# A minibinder against an SgcJ/EcaC family oxidoreductase

A phenylalanine in a loop is the landmark of this site on an SgcJ/EcaC family oxidoreductase from a Chitinophagaceae bacterium. The site also takes in a glycine-bearing helix and a neighbouring strand. All structures and outcomes here are computed predictions, untested by experiment.

Target: MKSILLTITAFTLLTMSTLAQTSTGTDDTQIRELVKTIEDGWAKKDGTLFAKPFAEDADYVVINGMYIKGRKAIAGGHQAIFDSFYKETNIKTEVQSIRYIRPDIAIAHFTSHMTGTSNGQKVDAKGRITITAEKTATGWGIVAFQNTSIQENPGR

Starting binder: SLQEDLVAFLRALTATFAERGNIQAAASAPFALRLAKDGDIENVERVIAGLFVSLDPEGVEVVREVAGRSAPRVRRVVRRLDRETR

The two are predicted to dock like this:
Amino acid sequence: MKSILLTITAFTLLTMSTLAQTSTGTDDTQIRELVKTIEDGWAKKDGTLFAKPFAEDADYVVINGMYIKGRKAIAGGHQAIFDSFYKETNIKTEVQSIRYIRPDIAIAHFTSHMTGTSNGQKVDAKGRITITAEKTATGWGIVAFQNTSIQENPGR
Amino acid sequence: SLQEDLVAFLRALTATFAERGNIQAAASAPFALRLAKDGDIENVERVIAGLFVSLDPEGVEVVREVAGRSAPRVRRVVRRLDRETR
């Protein structure tokens, strides 16, 4: 009786621990939420919300060769463009893949499609973004971000 | 101060690129202007260096022109970044 109960308890704990160690569902959901928060930050024109998924010292590289370091700079700089040239724009994102190179390090690829107007001009720009994400005690965060422009007719 | 001089330069650069309708260049300048106002000089230099890498020759000449009519400290910084990206 006692041995059977202890065996059941140990088996249950091991099974739960094994499932938690091998489950990528929660990690996948958290990484998709990082991308969604970027999209929501853009929609709300909120630079702090846009930057929230980023690590404090994240590397941020965009299609024009601009390189920014740090969540604070990402937030402040995006607030400025949301208040001006991108105020009437939105982005739509779509996660294409998530790959775990270690249990706490992921590489994700997603597309971004910016539409709207800026200075009376129509904006229609697509990019493919690669992020490197790191899991810490507080969850997943973006440590590196790089955007590559998708040209519609790169030479036909 | 260098910070105040960079703010003036980036405000002028922002206005010039907006007038010319270069959307990507026009977004980078107000981004850098905010960073200059915040005193984040390292990131301001990163953005300016990026403009020399990414802009076509006409856009690069705008950066040089606006810098040329800016305070001497700005001219020195921008000339250095121009050289370092060649």

The helical, 86-residue binder meets the target through its second and third helices. Each trial mutates the template, the best design so far, and is compared with it.

## V60L

Introduced into the binder, V60L gives a predicted affinity that is conserved. Neither valine nor the larger leucine makes steady contact with the target from this position in helix 4. The template stays as it is.

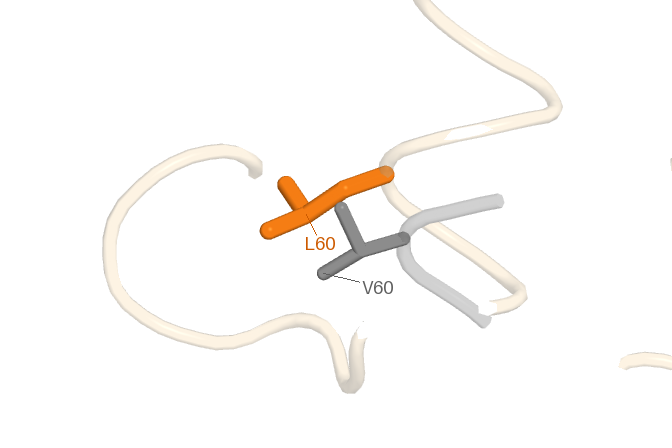
V60L, with no target residue near enough to draw; close-ups show the old side chain in gray, the new in orange and target residues in blue. These views use one predicted model apiece and draw its polar contacts as dashes; the text follows the consensus of the predictions, so the two can differ.

## F9Y

What F9Y does to predicted binding is essentially nothing. It adds a hydroxyl to a helix 1 ring that has no lasting target contact before or after, and F9 stays.

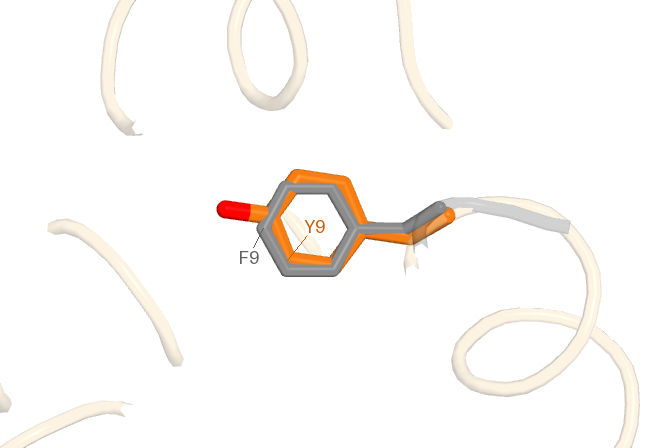
F9Y, with no target residue close enough to show.

## T14N

Following T14N, modelled binding is about the same. This helix 1 position lies near the target's F85, but neither polar side chain engages it steadily. Threonine is retained.

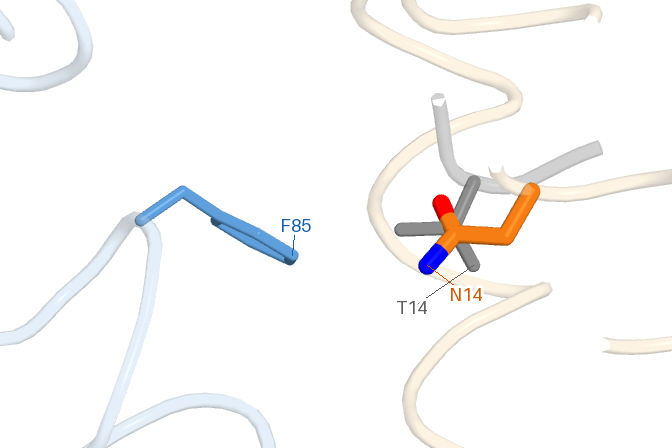
T14N beside the target's F85.

## R34Y

The R34Y variant's predicted affinity decreases. From helix 2, arginine lies across the target's G76 and A80 and hydrogen-bonds to the G76 backbone. Tyrosine keeps only the nonpolar contact with G76, perhaps because a rigid ring follows this surface less well. A new salt bridge between binder D38 and target K72 does not compensate, and R34 stays.

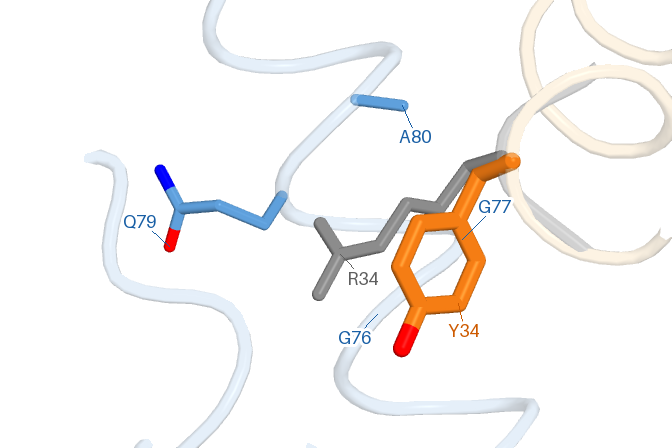
R34Y with target G76, G77, Q79 and A80.

## S54Y

S54Y is expected to leave binding as is. The helix 3 serine touches the target's N64 and hydrogen-bonds to its backbone. Tyrosine also touches and hydrogen-bonds to N64, so there appears to be room for a much larger hydroxyl-bearing residue. The template keeps serine.

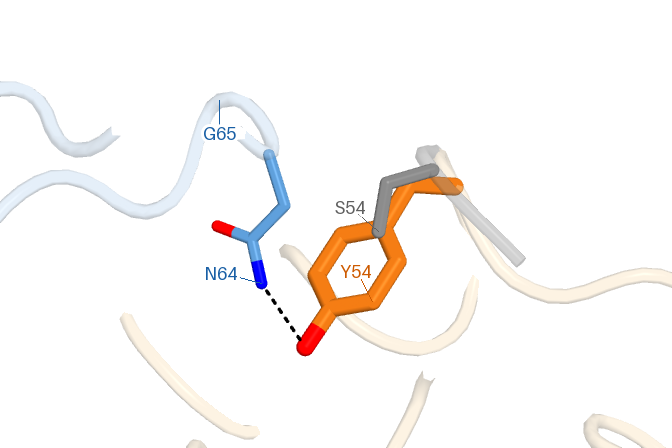
S54Y with target N64 and G65.

## R34N

Introduced into the binder, R34N gives a predicted affinity that is severely compromised. Asparagine preserves both the backbone hydrogen bond to target G76 and the packing against G76 and A80, so the contacts do not explain the loss. Arginine's length or charge may matter, and it stays.

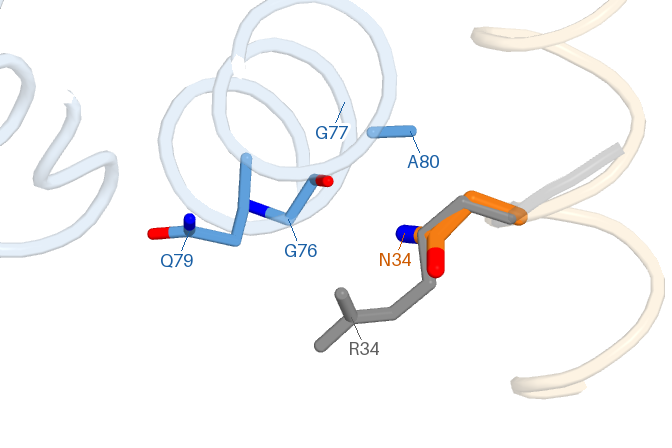
R34N against target G76, G77, Q79 and A80.

## N43D

What N43D does to predicted binding is reduce it drastically. In helix 3, asparagine rests against the target's I68 and hydrogen-bonds to the K69 backbone. With aspartate, the binder can no longer be placed reliably on the target. Aspartate has nearly the same shape but cannot donate a side-chain hydrogen bond, and its charge would be costly to bury beside I68. Either could be the cause, and N43 is kept.

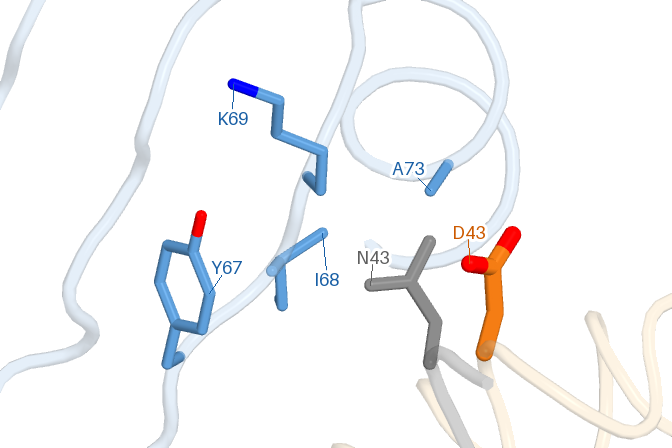
N43D with target Y67, I68, K69 and A73.

## F31W+S54G

Following F31W+S54G, modelled binding is reduced. F31, in helix 2, sits among the target's M66, I68, G77, H78 and I81. Tryptophan reaches target Y60 and I74 but gives up I81, while glycine at binder position 54 loses the hydrogen bond to target N64 and only grazes it. The bond from binder R34 to target G76 also goes. The larger ring may shift the helix, but the two mutations' effects cannot be separated. Neither is kept.

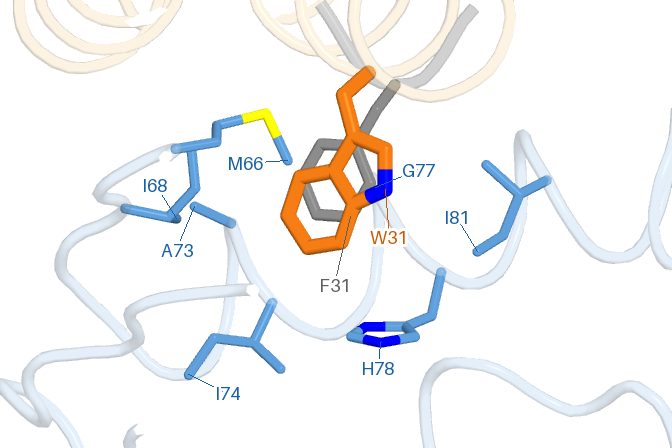
F31W among target M66, I68, A73, I74, G77, H78 and I81.

## A8P+F52L

The A8P+F52L variant's predicted affinity increases. Neither position, in helices 1 and 3 respectively, contacts the target steadily before or after. The gains appear elsewhere: the backbones of binder A18 and G21 hydrogen-bond to target N119 and Q121, respectively, and binder I23 settles against N119.

Proline tends to bend a helix and leucine is smaller than phenylalanine, so the binder may repack in a way that presents this region better. Neither mutation can be credited alone, and both enter the template.

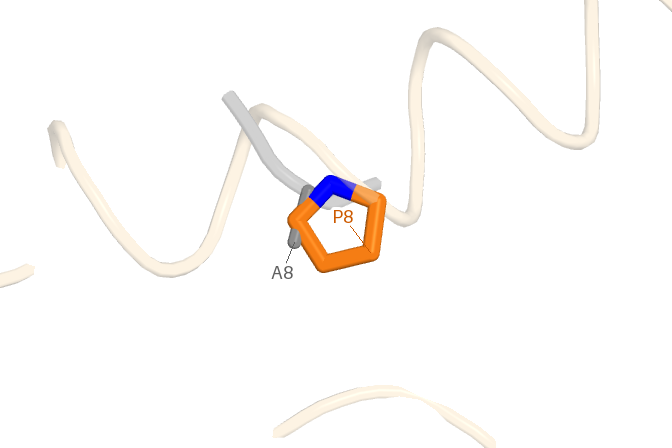
A8P, with no target residue within drawing range.

## A26R

A26R is expected to leave binding about where it is. Arginine, like alanine, leans on the target's F85 from helix 2. However, binder T14 and A18, which touch F85 in the current template, lose that contact, and A18 loses its bond to target N119. The long side chain may simply substitute for its neighbours. A26 stays.

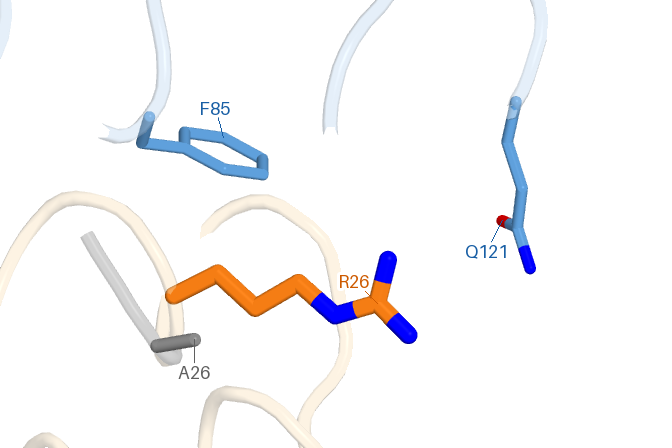
A26R with target F85 and Q121.

## L35K+V53T

Introduced into the binder, L35K+V53T gives a predicted affinity that is badly compromised, and the complex has no dependable arrangement. In the template, L35 in helix 2 covers the target's A73, while V53 in helix 3 makes no steady target contact. Lysine brings charge to a nonpolar contact, and threonine could unsettle the binder's own packing. Either may be responsible, and both are dropped.

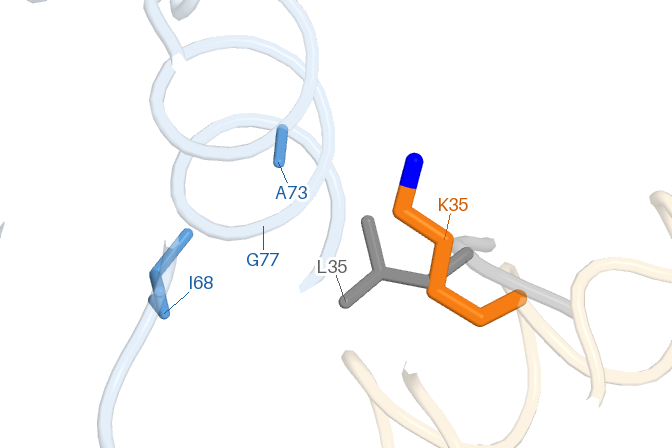
L35K with target I68, A73 and G77.

## R34L

What R34L does to predicted binding is reduce it sharply. In this template, arginine lies against target G76 and A80 without a steady hydrogen bond, and leucine touches the same residues. Farther away, binder G21 loses its bond to target Q121. The local contacts again offer little explanation, but tyrosine, asparagine and leucine all lack arginine's charge and flexible reach, suggesting that these matter. R34 remains.

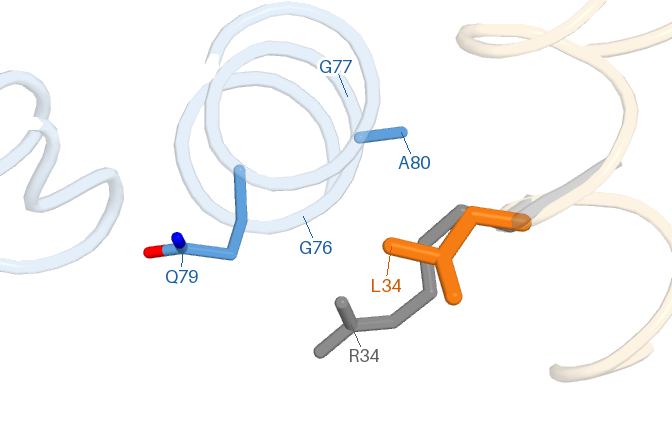
R34L beside target G76, G77, Q79 and A80.

## P30A

Following P30A, modelled binding is enhanced. Both residues touch the target's F85, while binder A18 loses its bond to target N119 and binder Q24 eases away from target I63, so the contacts do not account for the gain. Alanine restores a backbone NH within helix 2 and may steady the stretch carrying F31 and R34. P30A joins the template.

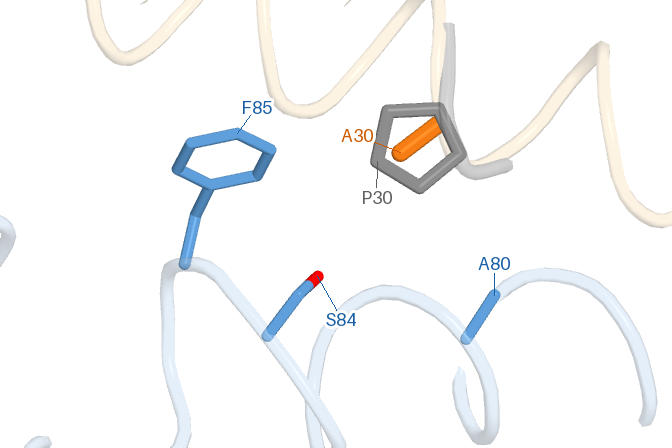
P30A with target A80, S84 and F85.

## T85N

The T85N variant's predicted affinity is maintained. The binder's position 85, at the end of helix 5, has no steady target contact with either residue. Binder Q24 regains its contact with target I63, to no evident benefit, and the template is unchanged.

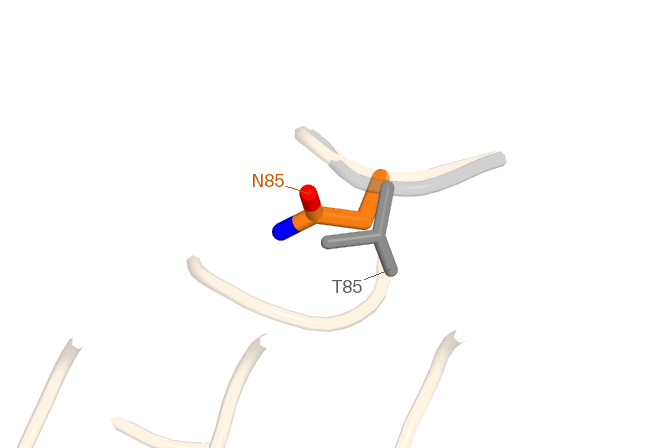
T85N, with no target residue near enough to appear.

## Q24H+L35M

Q24H+L35M is expected to weaken binding. In helix 2, Q24 only brushes the target's I63, N64 and Y86, whereas histidine hydrogen-bonds to Y86. Methionine keeps leucine's contact with target A73 and extends to I68. Against these additions, binder G21 loses its bond to target Q121. The new contacts may come at the expense of the overall fit, though neither mutation can be singled out. Both are discarded.

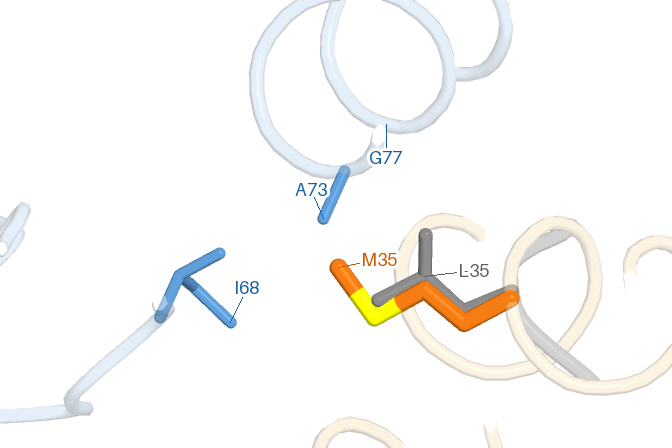
L35M with target I68, A73 and G77.

## D40M

Introduced into the binder, D40M gives a predicted affinity that is essentially conserved. From the loop between helices 2 and 3, aspartate scarcely reaches the target's A73, while methionine lies against both K72 and A73. Extra contact at this edge seems to be worth little, and D40 stays.

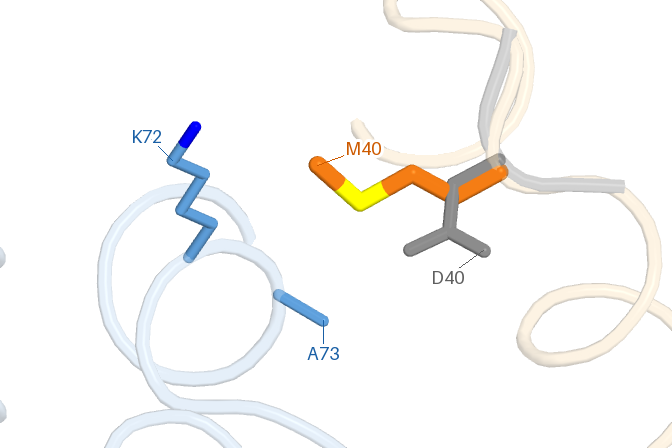
D40M with target K72 and A73.

## The resulting design

The best design carries A8P+F52L+P30A. Its interface is modelled with confidence, and it is predicted to bind far better than the starting binder.

Final binder: SLQEDLVPFLRALTATFAERGNIQAAASAAFALRLAKDGDIENVERVIAGLLVSLDPEGVEVVREVAGRSAPRVRRVVRRLDRETR

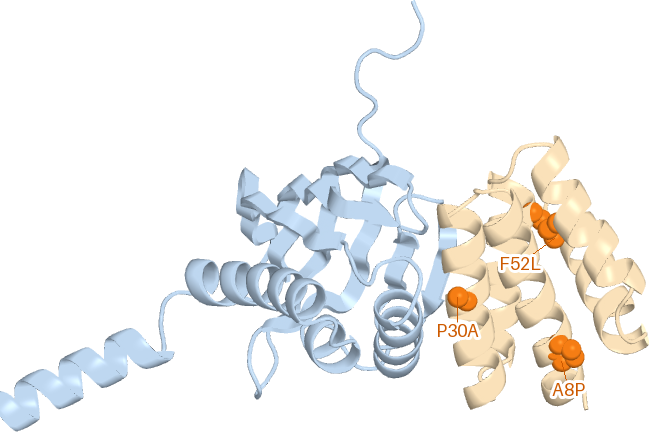
The final complex, with the target in pale blue, the binder in pale orange and the side chains that differ from the start as orange spheres.

## What this target wants

The predictions favor nonpolar cover for the target's F85, supplied here by binder T14, A18, I23, A26, A27 and A30, with alanine preferred to proline at position 30. Nearby, binder I23 meets target N119 and Q121, and the binder's G21 backbone bonds to Q121. The P8 and L52 pair is favored too, apparently acting indirectly.

Along the target's helix and strand, the favored design puts phenylalanine at 31 in the hydrophobic patch around target M66, I68 and I81, arginine at 34 over G76 and A80, and leucine at 35 on A73. Helix 3 adds a neutral amide at 43 for the target's K69 backbone, with R46 and V47 against target Y67 and M66. Binder S28 and S54 hydrogen-bond to target N64, and tyrosine serves about as well at 54.

The predictions argue against aspartate at 43 and against tyrosine, asparagine or leucine at 34. F31W+S54G, L35K+V53T and Q24H+L35M are disfavored as pairs, with the individual effects unresolved. Added contacts alone, as with D40M, need not improve predicted affinity.